# Design review: a nanobody against a Cytophagia DUF4296 protein

The target, a DUF4296 domain-containing protein from Cytophagia, or possibly one domain of it: MSLFILACSNEKKPERLLSEAEMTRVIIEIYINEERINRMNLRRDSAEKIFSLAKPIIFEKIGVSDTLFRESLTYYAANPVALEKIYAVVVDSLNLMEQRLTVKPEEVQ

The starting nanobody (VHH): QVQLVESGGGLVQSGDSLRLSCTASGRTFRDLLMGWYRQAPGKRRELVADITSNGISVYADSVKGRFTISRDNTKDTVYLQMNSLKPEDTAVYYCNALDLSSGETYWGKGTQVTVSS

The site is mostly helical. Target Arg25, Glu29 and Lys61 form a charged patch beside hydrophobic Ile28 and Ile32, while another stretch presents Val89, Asp92, Leu96 and Arg100.

All structures and binding effects here are computational estimates, untested by experiment. Numbering is sequential along each chain, and residues belong to the nanobody unless assigned to the target. Each design is built on and compared with the template, the best design so far.

## 1. p.Arg30Ala, p.Asp31Ser, p.Thr52Arg, p.Leu100Ile

In CDR1, Arg30 grazes target Leu96 and Asp31 forms a salt bridge with target Arg100. CDR2's Thr52 hydrogen-bonds to target Asp92, and CDR3's Leu100 rests on target Ser93. The modelled interface deteriorates sharply, leaving no reliable pose. Arginine may be too large for position 52, though any of the edits could contribute.

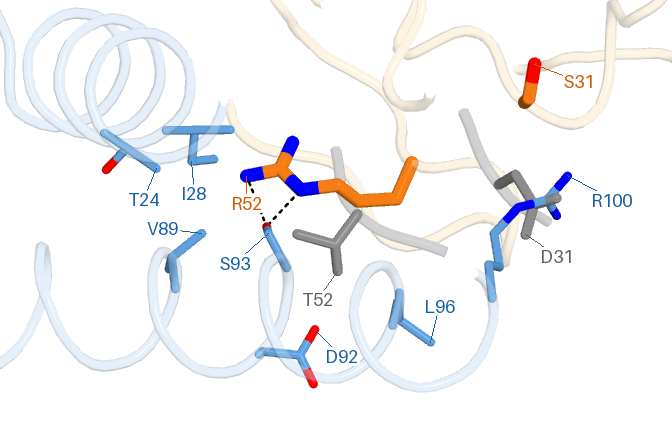
Edits p.Thr52Arg and p.Asp31Ser near target Asp92 and Arg100, with old side chains gray, new ones orange and target residues blue. Dashes in these pictures mark polar contacts in a single prediction; the text goes by what most predictions agree on, which may be fewer bonds.

## 2. p.Leu98Phe

Leu98 in CDR3 lies against target Arg25 and Glu29. With phenylalanine, the modelled interface improves, and this becomes the template. The ring meets target Ile28, Glu29 and Ile32, while Leu33 gains target Ile28 and Leu100 gains target Ile32. Better coverage of these hydrophobic side chains is the likely reason.

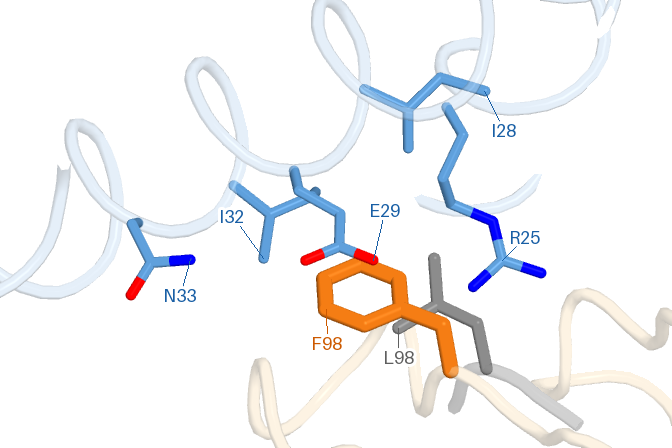
Edit p.Leu98Phe beside target Ile28, Glu29 and Ile32.

## 3. p.Asp31Arg, p.Asn54Tyr

Asp31 pairs with target Arg100, and Asn54 in CDR2 hydrogen-bonds to target Asp92. The modelled interface deteriorates. Arg31 puts a positive charge near target Arg100, and Tyr54 still touches target Asp92 but bonds to target Gln99 instead. Repulsion, the lost bonds or both may be responsible.

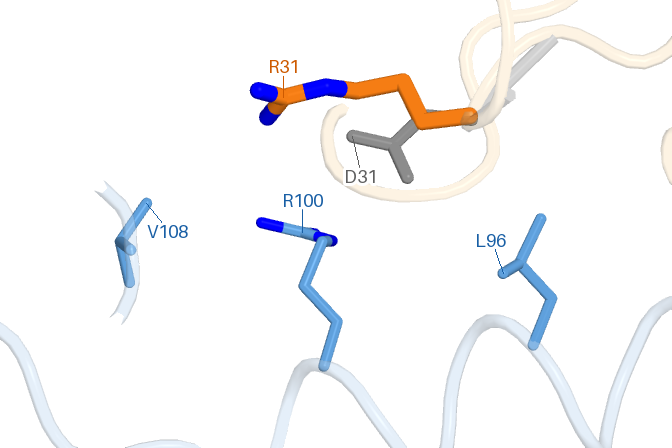
Edit p.Asp31Arg near target Leu96 and Arg100.

## 4. p.Gly35Ile, p.Thr105Lys

Gly35 in CDR1 just reaches target Arg25, while Thr105 in CDR3 hydrogen-bonds to target Lys61. Here the modelled interface deteriorates severely, and no dependable pose emerges. Isoleucine may crowd target Arg25, and lysine could repel target Lys61.

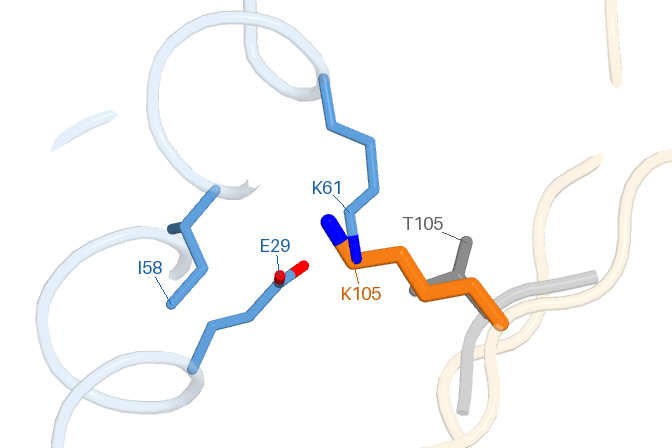
Edit p.Thr105Lys, laid onto the template's pose, near target Glu29 and Lys61.

## 5. p.Leu33Met, p.Ser53Ile, p.Phe98Asp, p.Leu100Met

Leu33 in CDR1 contacts target Arg25 and Ile28, and Ser53 in CDR2 skims target Leu96. Phe98 and Leu100 both cover target Ile32. The modelled interface deteriorates greatly, with the nanobody's placement uncertain. Trading a hydrophobic ring for an acid near target Glu29 is a plausible cause, but is not tested alone.

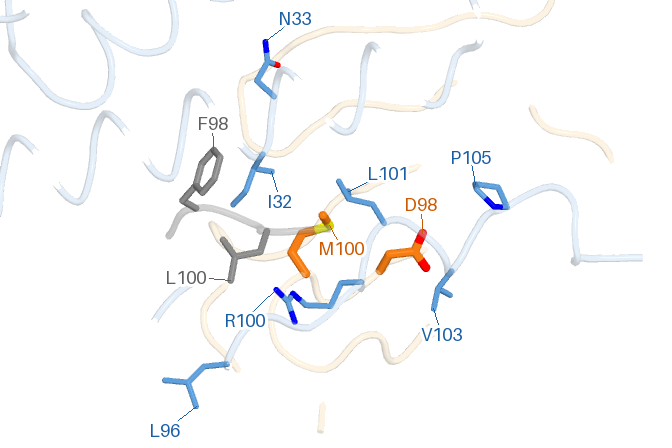
Edits p.Leu100Met and p.Phe98Asp with target Ile32, Leu96 and Arg100.

## 6. p.Arg27Asn, p.Thr28Leu, p.Met34Tyr, p.Thr52Lys

Within CDR1, Arg27 and Thr28 make no lasting contact, and Met34 brushes target Arg25. Thr52 bonds to target Asp92. A large deterioration of the modelled interface follows, without a trustworthy pose. As in design 1, a long cation replaces Thr52, hinting at limited room there, although accompanying edits cloud both cases.

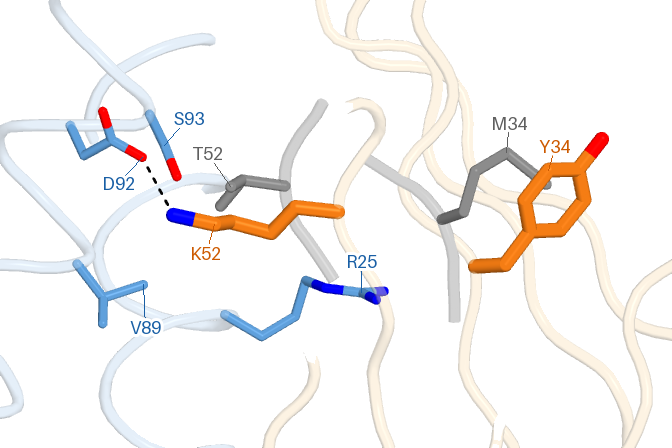
Edits p.Thr52Lys and p.Met34Tyr with target Arg25 and Asp92.

## 7. p.Tyr59His, p.Ser102Glu

Tyr59 in CDR2 lightly touches target Ser19, Glu20 and Ala21. Ser102 in CDR3 bonds through its backbone to target Arg36. The modelled interface deteriorates, even though Glu102 keeps that bond and adds a salt bridge to the same arginine. His59 grazes only target Ala21. These contacts do not explain the loss.

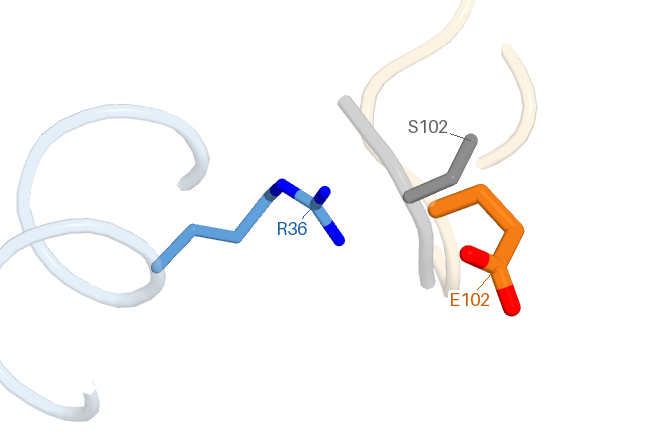
Edit p.Ser102Glu beside target Arg36.

## 8. p.Thr28Asn, p.Ile56Lys

Thr28 has no regular partner, and Ile56 in CDR2 sits against target Val89 and Asp92. The modelled interface improves, so both edits enter the template. Lys56 contacts target Ala88 and forms a salt bridge with target Asp92, while Asn28 scarcely reaches target Arg100. The charge pairing probably helps, but the edits are not separated.

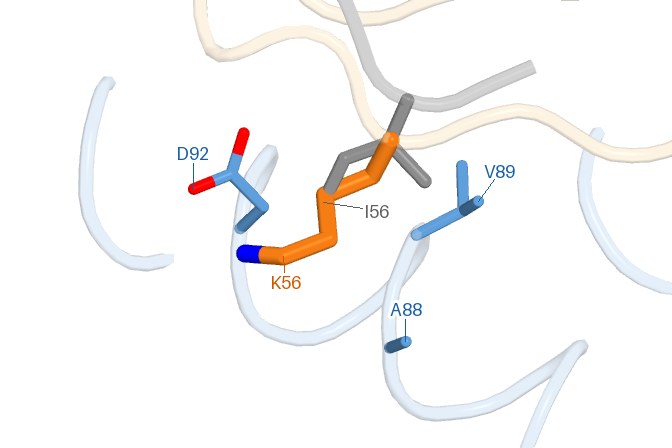
Edit p.Ile56Lys near target Ala88, Val89 and Asp92.

## 9. p.Asp31Thr, p.Ser101Ile

Asp31 holds its salt bridge to target Arg100, and Ser101 in CDR3 skims target Arg36. With both replaced, the modelled interface improves, giving a new template. Thr31 gives up the bridge, while Ile101 lies against target Met97 and Arg100. The added nonpolar packing may outweigh the lost ion pair.

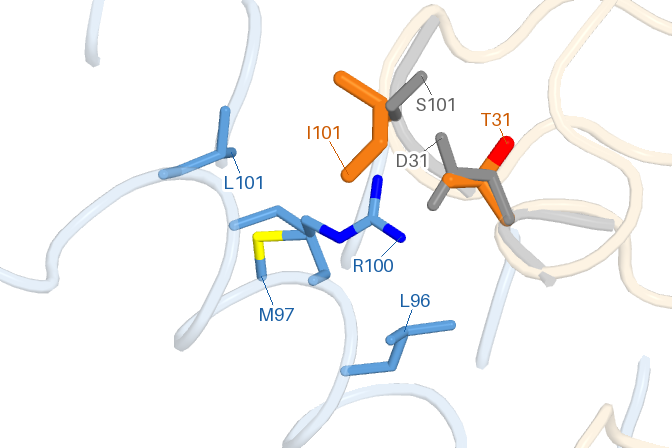
Edits p.Ser101Ile and p.Asp31Thr near target Met97 and Arg100.

## 10. p.Asn96Glu, p.Ile101Tyr

Asn96 in CDR3 hydrogen-bonds to target Arg25, and Ile101 covers target Met97 and Arg100. The modelled interface holds about level, and the template stays. Glu96 forms salt bridges with target Arg25 and Lys61 but approaches target Glu29. Tyr101 keeps the packing and bonds to the backbone of target Leu96 and Arg100. Repulsion and the cost of burying polar groups may offset these gains.

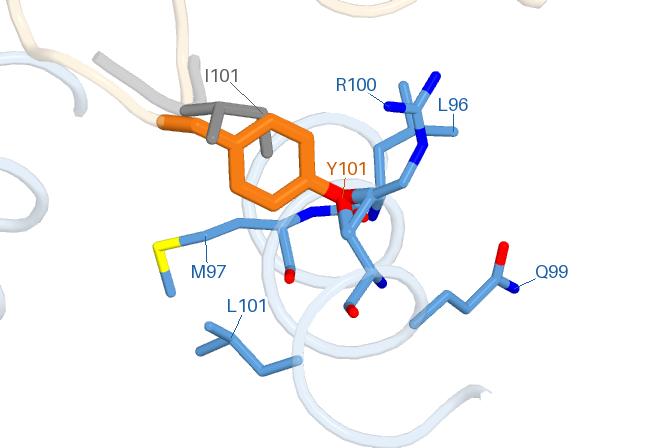
Edit p.Ile101Tyr beside target Leu96, Met97 and Arg100.

## 11. p.Thr105Tyr

Thr105 both touches and hydrogen-bonds to target Lys61. Under this edit the modelled interface deteriorates. Tyr105 bonds to target Arg25 and Glu29 instead, and Leu33 loses target Ile28. Although CDR3 gains other contacts, the large ring may disturb a charged patch that threonine fits better.

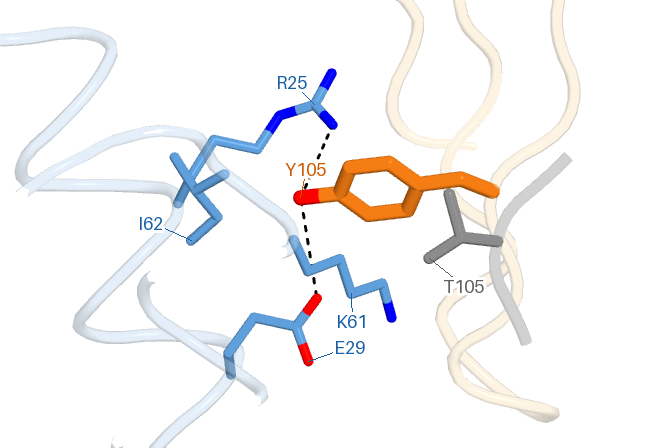
Edit p.Thr105Tyr among target Arg25, Glu29 and Lys61.

## 12. p.Met34Ile, p.Tyr59Trp, p.Asn96Glu, p.Ile101Tyr

Met34 now lacks a steady contact, and Tyr59 brushes target Ser19 to Ala21. Asn96 bonds to target Arg25, and Ile101 meets target Met97 and Arg100. The modelled interface improves, and all four edits are carried forward.

Glu96 again bridges target Arg25 and Lys61, Tyr101 rests on target Arg100 and Leu101, and Phe98 loses target Ile28. Comparison with design 10 points to Ile34, Trp59 or both as the difference. Each touches the target only faintly, so they may act by shaping the nanobody's loops.

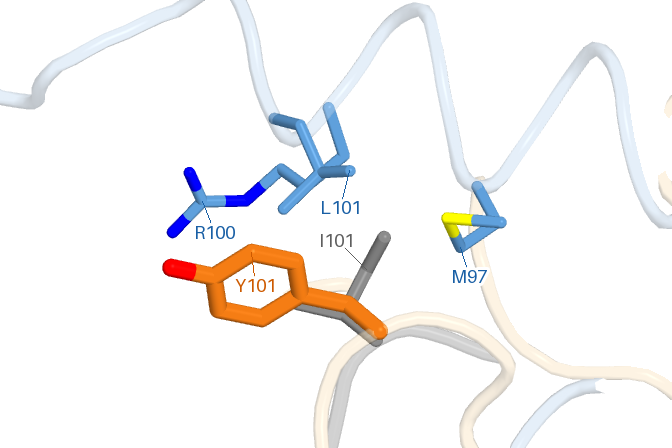
Edit p.Ile101Tyr near target Met97, Arg100 and Leu101.

## 13. p.Asn54His, p.Val58Tyr

Asn54 bonds to target Asp92, and Val58 in CDR2 nestles against target Ala21, Thr24 and Val89. The modelled interface deteriorates steeply. His54 retains the bond, Tyr58 leaves target Thr24 and reaches target Glu20 and Lys85, and Lys56 loses its packing against target Asp92. Tyrosine may be too bulky for valine's niche, though histidine could also contribute.

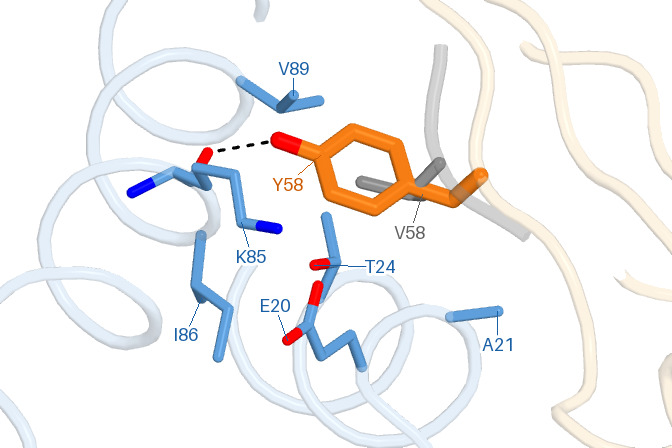
Edit p.Val58Tyr among target Ala21, Thr24, Lys85 and Val89.

## 14. p.Thr31Met, p.Asn54Glu, p.Val58Tyr, p.Ser102Gln

Thr31 now leans on target Arg100, Asn54 bonds to target Asp92, Val58 fills its niche, and Ser102's backbone bonds to target Arg36. The modelled interface deteriorates heavily, and no pose is convincing. Tyr58 is again suspect, and Glu54 could repel target Asp92.

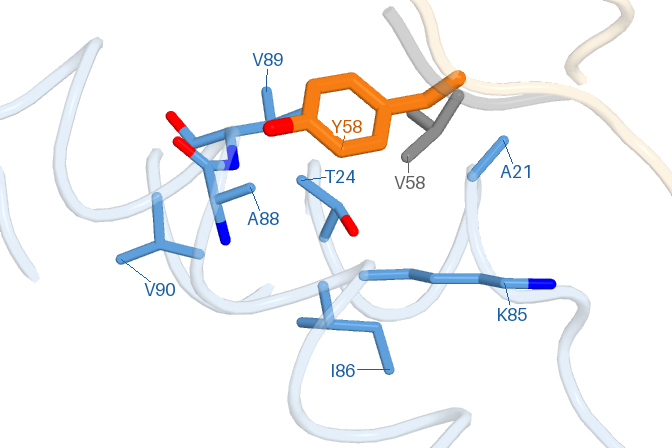
Edit p.Val58Tyr, laid onto the template's pose, near target Ala21, Thr24 and Val89.

## 15. p.Gly35Glu

Gly35 makes only glancing contact with target Arg25. From this single edit, the modelled interface deteriorates drastically and the pose becomes unreliable. An acid might seem to suit the arginine, but there is probably no room for its side chain.

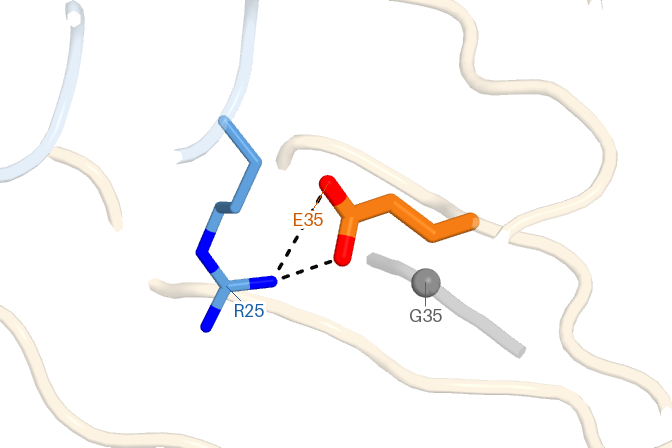
Edit p.Gly35Glu with target Arg25.

## 16. p.Gly35Thr, p.Gly103His

Gly35 borders target Arg25, and Gly103 in CDR3 grazes target Ile32 and Arg36. The modelled interface deteriorates sharply, with no secure placement. Hydrophobic, acidic and small polar replacements at 35 have now fared alike, suggesting a need for glycine's size or flexibility. His103's share is unknown.

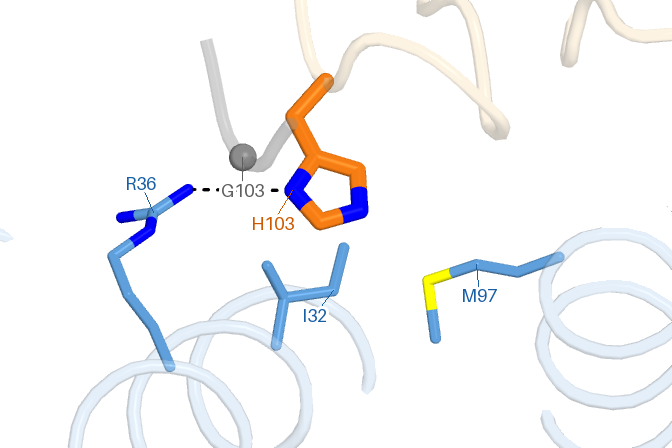
Edit p.Gly103His with target Ile32, Arg36 and Met97.

## 17. p.Asn54Val, p.Ser57Asp

Asn54 hydrogen-bonds to target Asp92, while Ser57 in CDR2 just reaches target Val89. The modelled interface deteriorates by a wide margin. Val54 cannot make that bond and only skims target Asp92 and Leu96, and Asp57 remains peripheral. The lost bond may matter, though design 13 shows that keeping it is no guarantee.

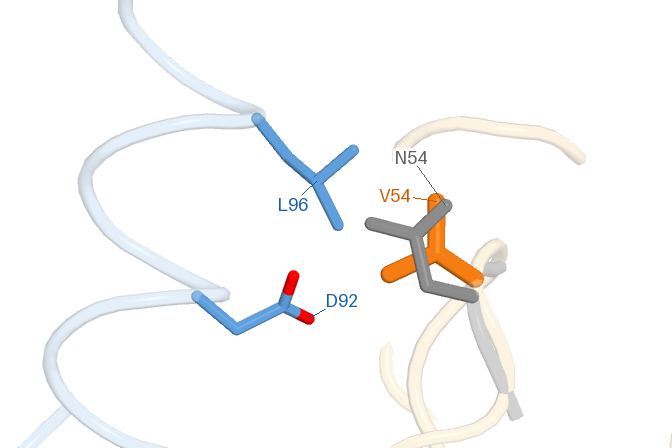
Edit p.Asn54Val near target Asp92 and Leu96.

## What this target wants

Design 12 is the best overall, with a modelled interface far better than the starting one and a confidently predicted pose. It carries p.Thr28Asn, p.Asp31Thr, p.Met34Ile, p.Ile56Lys, p.Tyr59Trp, p.Asn96Glu, p.Leu98Phe and p.Ser101Tyr.

Its sequence: QVQLVESGGGLVQSGDSLRLSCTASGRNFRTLLIGWYRQAPGKRRELVADITSNGKSVWADSVKGRFTISRDNTKDTVYLQMNSLKPEDTAVYYCEAFDLYSGETYWGKGTQVTVSS

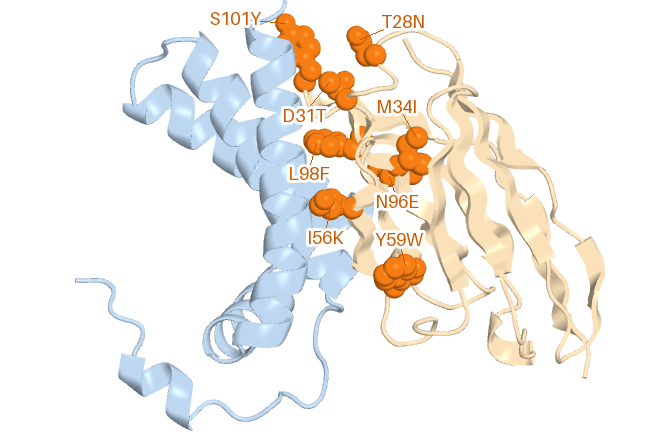
The final complex, with the target pale blue, the nanobody pale orange and side chains that differ from the start as orange spheres.

The predictions favor hydrophobic coverage from CDR3: phenylalanine at 98 against target Ile32, the one gain traced to a single edit, with Leu100 alongside and a large side chain at 101 on target Arg100. Around target Arg25 and Lys61, the favored design combines acids at 50 and 96, leucines at 33 and 47, and a small hydrogen-bonding residue at 105. At target Asp92 it uses compact, polar Thr52 and Asn54 with positive Lys56, while small, nonpolar Val58 meets target Val89. Ile34 and Trp59 are worth keeping together.

The predictions argue against replacing Gly35 or placing tyrosine at 105. Less certainly, because those edits come in groups, they disfavor long cations at 52, replacements for Asn54, tyrosine at 58, an acid at 98, and positive charges facing target Arg100 or Lys61. An added salt bridge does not by itself ensure better predicted binding.